The target was a DUF6894 domain-containing protein from Alphaproteobacteria.

Target sequence: MPRYFFHVRDGQSLPDRTGKELPNISAAKQQAVHLAGGLLKADNGAFWSGEEWQMEVVDEAGLVLFTLDFLATESPAVRAGRSAGQG

Starting nanobody, numbered sequentially along the chain: QVQLVESGGGLVQAGDSLRLSCAASGRTDDIYVIAWFRQAPGKEREFVAAIWVLIEKPYYADSVRGRFTISKDNAKNTVNLRMNSLKSEDTAIYYCAADTRGEIDDVSREEDYDYWGQGTQVTVSS

Co-folded model of the target and the binder:
């Protein structure tokens, strides 16, 4: 079974050194969405601090197969009115 | 299909350090998250720390942040909790838990973990 690696960048580099054996790239895409969903929910407050979030899925040879990018954009009006942040 | 065994508990003095280990066996490739919970006498079990196994991303309860470190030891296939600057409030039974379903909503919710160890006692004397 091919092995896929799910590297994450969420303001810092979080490499997947273990990988997961999955039957094909369709399964890897489903796994990527599942993992991304869990990570984003668990890191709820930190994402809104303006950090970009990316998952890069590579094969055993290190070839990038696809990426997931998650970006939130706050309007300038909301940013201008924001009181002191979560400190 | 996953078994978890905690080790490293004991009696220590306030200010000491202690390292707990969680050894996983069976279908360990199914594990997404490993967490530590603790339960003091007469209290509800509470979240301590968790780690997403693949990318080794840690999460901590506020009460232990800066004092405790969760990490994965790939050579020994264990997840360790290094506890520094121990206080009497840290006295508890420490449980290792694993999520193998990949459906965790909140790493701090004990209901999201489907396998549990039997616990190891940590006692911090003044």

All structures and changes in binding described here were computed by a model that judged predicted interfaces, and none was measured.

The first candidate carried Asp30Val/Ile55Ala, and its predicted binding was far weaker than that of the starting nanobody, which remained the parent sequence. Asp30, in CDR1, had only brushed the target's Lys20, whereas Ile55, in CDR2, had rested against the target's Val8, Leu14, Asp16 and Leu39. Shortening a side chain on such a largely hydrophobic patch could be costly, but the candidate's placement was too uncertain to read contacts from, and neither replacement could be blamed alone.

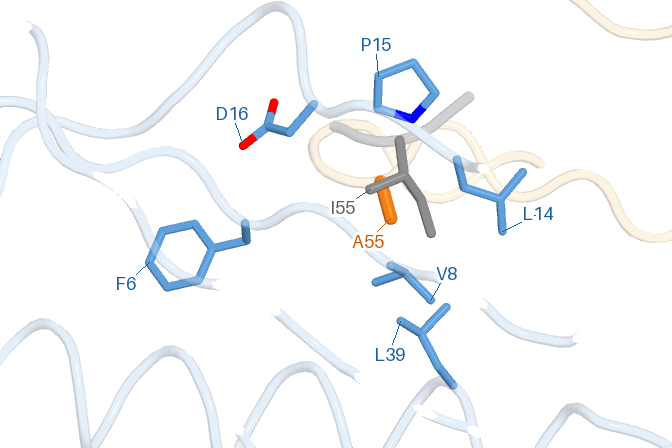
Ile55Ala is shown with target residues including Val8, Leu14 and Leu39, the old side chain in gray, the new one in orange and the target's residues in blue. Here and below, any dashes link polar atoms that lie close in one sampled model; the text counts only contacts that most of the models share.

Ile104Leu, in CDR3, was predicted to improve binding and was carried forward. Isoleucine had grazed the target's Gly38, and leucine grazed its Lys41 instead. Elsewhere, the binder's Arg101 gained a backbone hydrogen bond to the target's His34, and the binder's Tyr32 shifted its packing from Gln31 to His34, while the binder's Leu54 lost contact with Gly19. Moving the side chain's branch farther from the backbone may have let CDR3 settle better against the target's helix.

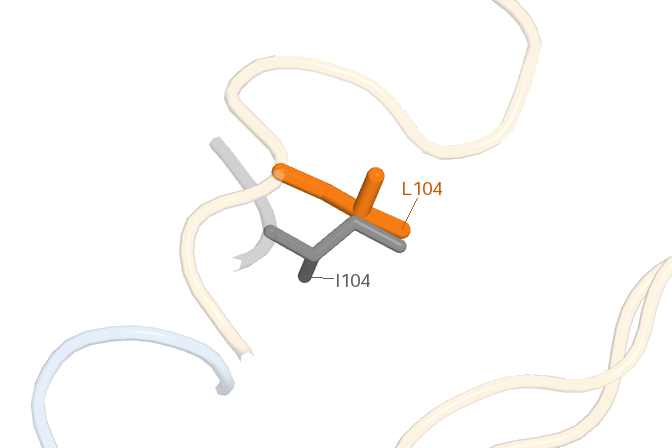
Ile104Leu is shown with no target residue near enough to be drawn.

With Tyr32Asn/Gly102Asp, predicted affinity was lower, and the pair was dropped. In CDR1, Tyr32 had hydrogen-bonded to the target's Gln31 and lain against His34 and Leu35, but the shorter asparagine made no lasting contact. In CDR3, Gly102 had skimmed the target's His34 and Gly38. Aspartate there touched and hydrogen-bonded to His34, while the backbone bond from the binder's Arg101 disappeared. Losing the aromatic ring, crowding the helix or both could have been responsible.

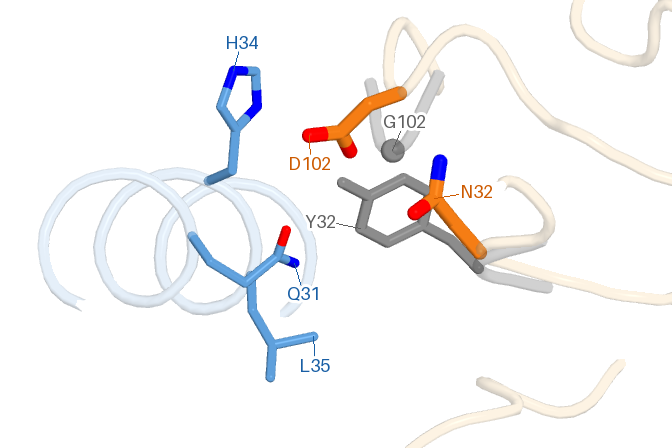
Tyr32Asn/Gly102Asp is shown with the target's Gln31, His34 and Leu35.

Leu54Val/Ile55Asp left predicted binding essentially unchanged, so the parent sequence stayed. Valine at CDR2 position 54 kept leucine's contacts with the target's Phe6 and Asp16 and added Leu35 and Leu39. Aspartate at 55 still lay against Val8 and Leu14 but lost Leu39. Valine may therefore have covered hydrophobic surface that its neighbor gave up. The binder's Asp29 also gained a salt bridge to the target's Arg3 and a hydrogen bond to the backbone of Glu21, while coming near that glutamate's like charge.

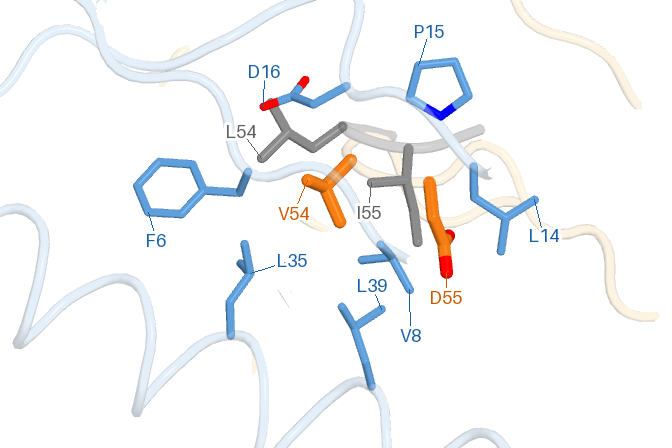
Leu54Val/Ile55Asp is shown with target residues including Phe6, Val8, Leu14, Leu35 and Leu39.

Ile55Ala on its own was expected to give a much weaker binder and was set aside. Where isoleucine had fitted against the target's Val8, Leu14 and Leu39, alanine only skimmed these residues and Pro15. The binder's Asp29 and Arg101 lost their backbone hydrogen bonds, to Lys20 and His34 respectively. New contacts, including a salt bridge from the binder's Glu56 to the target's Arg17, did not compensate. In this parent sequence, a methyl group seemed too small to keep CDR2 well seated.

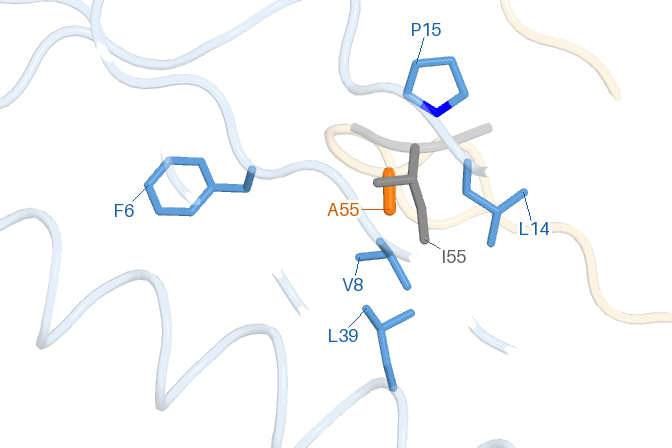
Ile55Ala is shown with the target's Phe6, Val8, Leu14, Pro15 and Leu39.

Predicted binding was also sharply reduced by Ile55Gly, which was discarded. With no side chain, position 55 gave up its packing and retained only faint contact with the target's Leu14, Pro15 and Asp16. The binder's Leu54 reached the target's Leu35, but Asp29 again lost its backbone bond to Lys20. Glycine probably left the patch poorly covered and may also have made the loop more flexible.

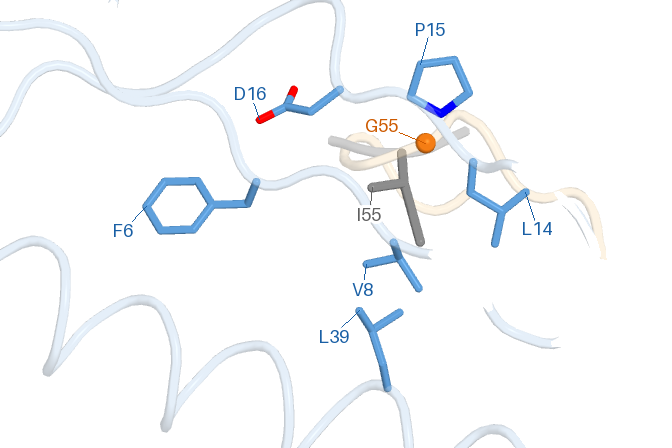
Ile55Gly is shown with target residues including Val8, Leu14, Pro15, Asp16 and Leu39.

Glu103Asp gave stronger predicted binding, and this candidate became the parent sequence. The CDR3 glutamate had leaned on the target's His34. Aspartate instead formed a salt bridge and a backbone hydrogen bond with the target's Lys41, which the binder's Asp105 already engaged, and the binder's Leu54 regained contact with Gly19. Both residues carry a negative charge, so the gain probably came from geometry, with the shorter side chain placing its carboxylate where the lysine could meet it.

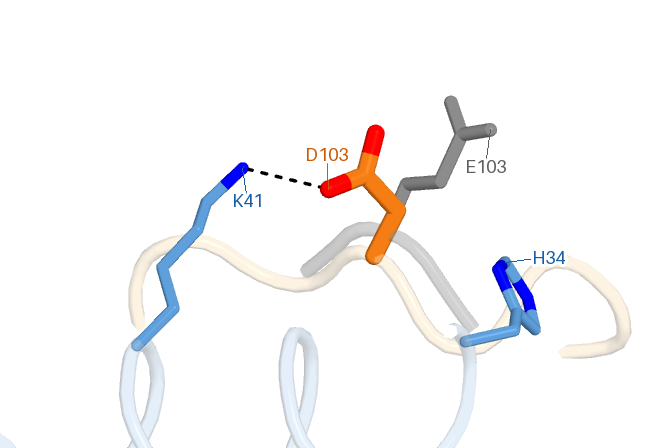
Glu103Asp is shown with the target's His34 and Lys41.

Tyr59Phe, in CDR2, was predicted to impair binding and was not kept. Tyrosine had made only slight contact with the target's Asp43, and phenylalanine lay more closely against it. Although the binder's Trp52 reached Ala42 and its Glu56 paired with Arg17, the salt bridge from Asp103 to the target's Lys41 was lost. That loss may have mattered, and a ring without its hydroxyl is also a poorer neighbor for a carboxylate.

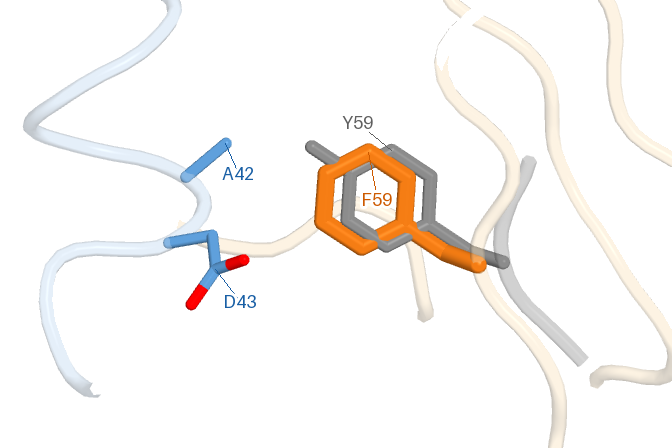
Tyr59Phe is shown with the target's Ala42 and Asp43.

Ile55Ala was tried in the parent sequence that now contained Asp103, and predicted affinity was far lower, so it was rejected. Alanine held on to the target's Leu39 but no longer packed against Val8 or Leu14. The binder's Leu54 and Asn74 gained contacts with the target's Thr18, and Glu56 paired with Arg17, yet Asp103 lost its salt bridge to Lys41. The smaller side chain appeared to disturb the fit as far away as CDR3.

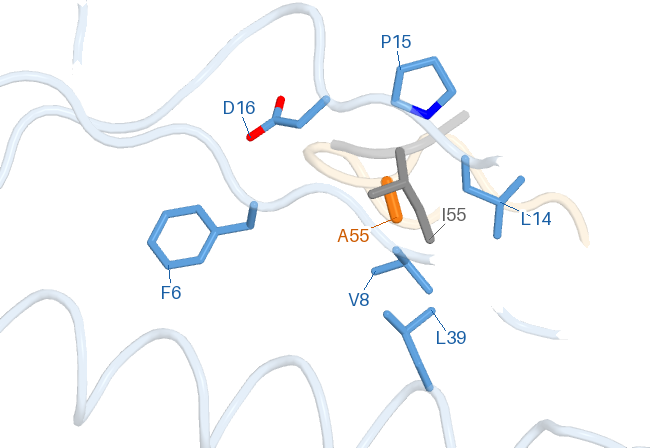
Ile55Ala is shown with target residues including Val8, Leu14 and Leu39.

For Ile55Ala/Asp105Glu, predicted binding was much weaker, and the parent sequence was retained. Alanine merely brushed the target's Leu14, and the CDR3 glutamate only grazed Lys41, where aspartate had formed a salt bridge. The binder's Leu54 also left the target's Phe6, and Asp103 lost its backbone bond to Lys41. Since Ile55Ala alone had caused a large predicted loss, this candidate said little about Asp105Glu itself.

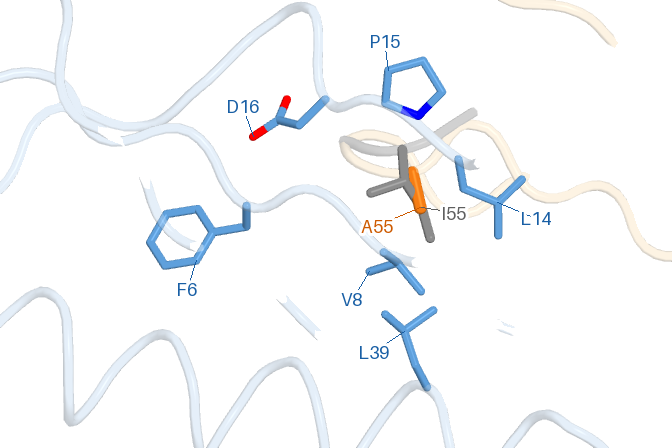
Ile55Ala is shown with target residues including Phe6, Val8, Leu14 and Leu39.

The candidate with Ile55Ala/Pro58Ile was expected to be a stronger binder, and both replacements were carried forward. Alanine packed only against the target's Val8, and neither proline nor isoleucine at CDR2 position 58 made steady contact with the target. The binder's Trp52 gained Ala42, its Leu54 traded Phe6 for Thr18, and its Glu56 paired with Arg17, while Lys57 lost a salt bridge to the target's Asp43.

Ile55Ala alone had greatly reduced predicted binding in the same parent sequence, so Pro58Ile made the difference in its presence. Proline restricts the backbone, and removing it may have let CDR2 adopt a shape that suited alanine. The contacts did not establish this, since similar gains had appeared in poorer candidates, and Pro58Ile was not tested alone.

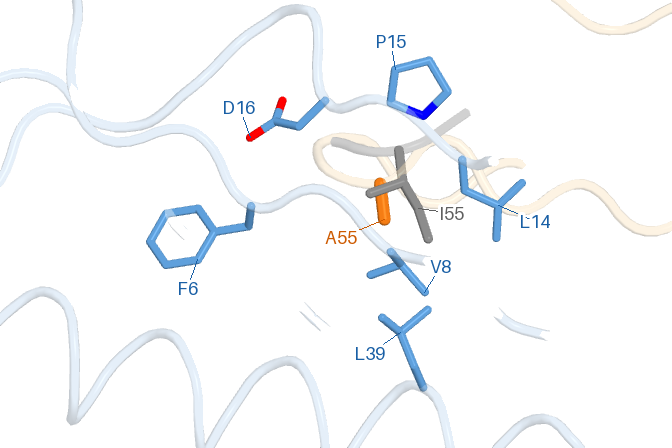
Ile55Ala is shown with target residues including Phe6, Val8, Leu14 and Leu39.

Leu104Ile restored the original CDR3 residue and lowered predicted affinity, so leucine stayed. Leucine had lightly touched the target's Lys41 and Ala42, and isoleucine lightly touched Gly38 and Lys41. The binder's Tyr59 gained packing against Ala42 but lost a hydrogen bond it had by then formed with the target's Asp43. Leucine had now been preferred in both directions, and its marginal contacts suggested an effect on loop shape.

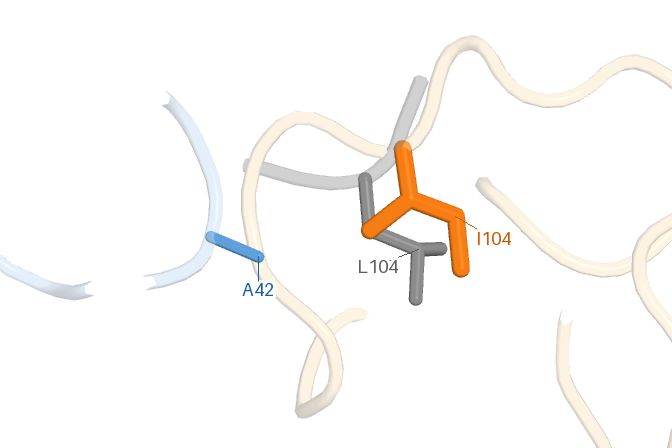
Leu104Ile is shown with the target's Ala42.

With Asp105Glu alone, predicted binding was about the same, and the replacement was not adopted. Glutamate formed a salt bridge with the target's Lys41 just as aspartate had. Unlike position 103, this position seemed to accommodate either length of acidic side chain.

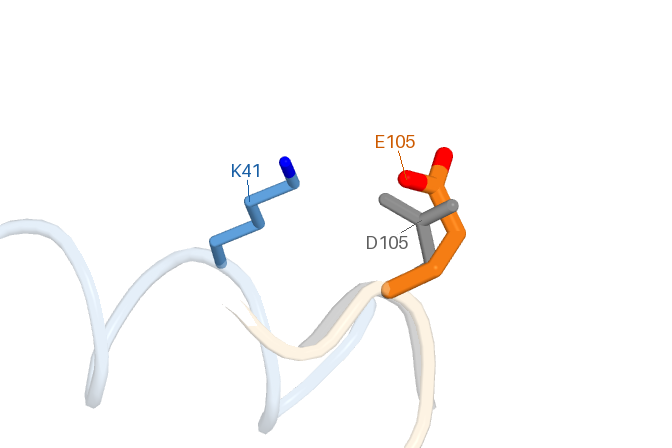
Asp105Glu is shown with the target's Lys41.

Gly102Leu reduced predicted binding and was dropped. Leucine packed against the target's His34 and Leu35, where glycine had only skimmed the helix. However, the binder's Tyr32 lost His34, Trp52 lost Ala42, and Tyr59 lost its bond to Asp43. In return, Tyr32 hydrogen-bonded to the target's Lys20 and Asp105 lay closer against Lys41. As may have happened with aspartate here, the added side chain seemed to make its own contacts at the expense of the surrounding fit.

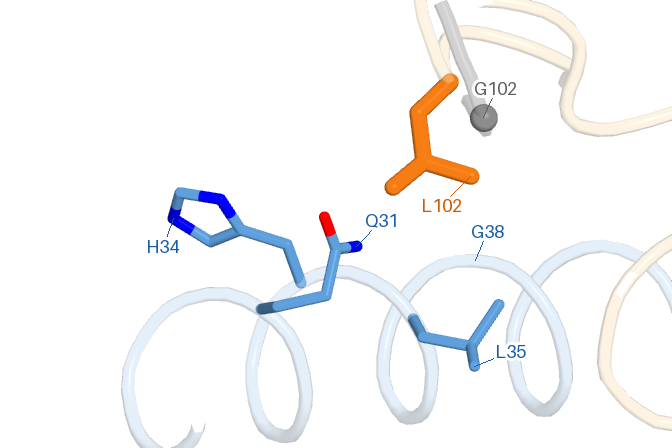
Gly102Leu is shown with the target's Gln31, His34, Leu35 and Gly38.

Asp112Tyr made no appreciable difference to predicted affinity, and the parent sequence stood. Neither residue at this CDR3 position had lasting contact with the target, which probably explained why such different side chains were tolerated. The binder's Asp105 gained packing against Lys41, and Tyr59 lost its bond to the target's Asp43, so losing that bond did not necessarily carry a penalty.

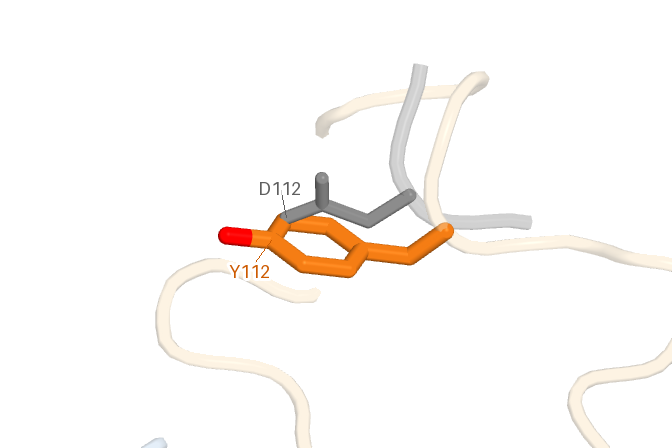
Asp112Tyr is shown with no target residue within drawing range.

Arg101Glu reversed a charge in CDR3, yet predicted binding was virtually unchanged, and arginine was retained. Both residues hydrogen-bonded to the target's His34 through the backbone. A main-chain contact can survive a change of side chain if the loop keeps its shape, as it apparently did here.

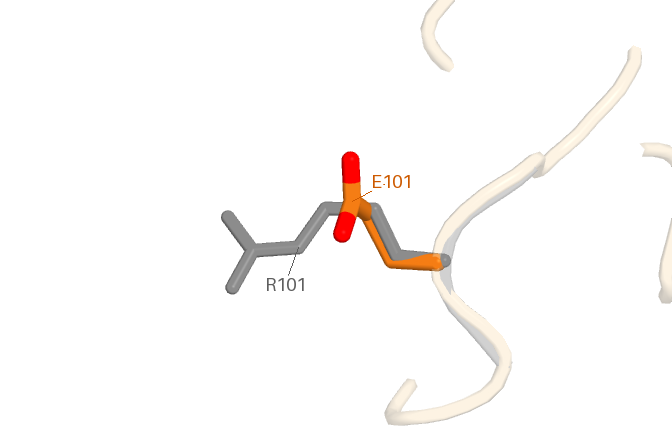
Arg101Glu is shown without target residues, as none lay close enough.

Asp29Leu, in CDR1, was predicted to impair binding severely and was rejected. Aspartate had made a backbone hydrogen bond to the target's Lys20, whereas leucine only brushed that residue. In contrast to position 101, the backbone contact did not survive. Aspartate may have helped to shape the loop, and its charge would suit the nearby lysine better than a hydrocarbon would.

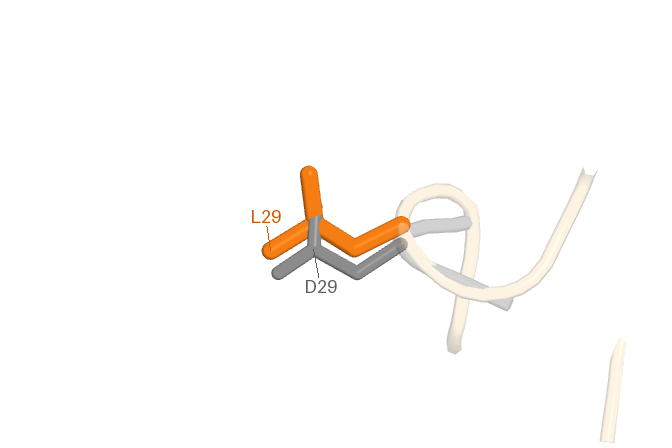
Asp29Leu is shown with no target residue close enough to appear.

The best design was the candidate made with Ile55Ala/Pro58Ile, which differed from the start by Ile55Ala/Pro58Ile/Glu103Asp/Ile104Leu. Its predicted binding was far stronger than that of the starting nanobody, and its interface was modelled with confidence.

Its sequence was: QVQLVESGGGLVQAGDSLRLSCAASGRTDDIYVIAWFRQAPGKEREFVAAIWVLAEKIYYADSVRGRFTISKDNAKNTVNLRMNSLKSEDTAIYYCAADTRGDLDDVSREEDYDYWGQGTQVTVSS

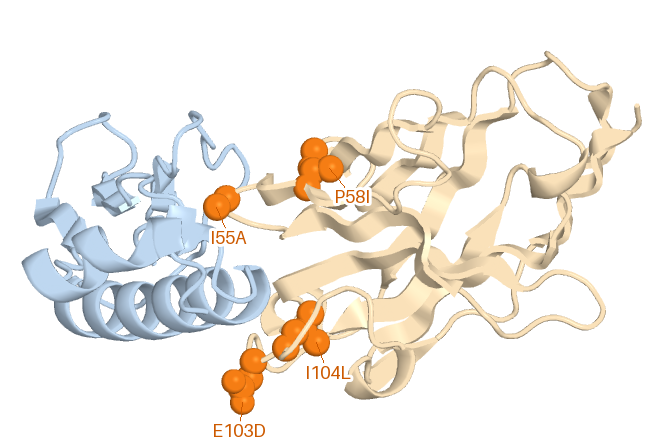
The whole final complex is shown with the target in pale blue, the binder in pale orange and the side chains that differ from the start as orange spheres.

Against this target, the predictions favored hydrophobic and aromatic side chains at the center of the interface and matched polar groups around it. The binder's Tyr32 and Trp52 covered the target's helix from Gln31 to Ala42, although neither was varied alone, and Leu54 spanned Leu35 and the loop from Asp16 to Gly19. Position 55, facing the target's Val8 and Leu14, did well with isoleucine, tolerated aspartate alongside Val54, and suited alanine only when Pro58 became isoleucine.

The target's Lys41 was best met by acidic residues, with aspartate at binder position 103 and either aspartate or glutamate at 105, and leucine was preferred between them. The predictions also favored Asp29 beside the target's Lys20, Tyr59 beside its Asp43 and Gly102 against its helix. The binder's Glu56 and Lys57 paired with the target's Arg17 and Asp10, and framework residues Lys72 and Asn74 hydrogen-bonded to Thr18, though none of these was varied. Positions 101 and 112 tolerated the replacements tried. The changes to avoid, by these predictions, were leucine at 29, phenylalanine at 59, bulk at 102, and alanine or glycine at 55 while proline remained at 58.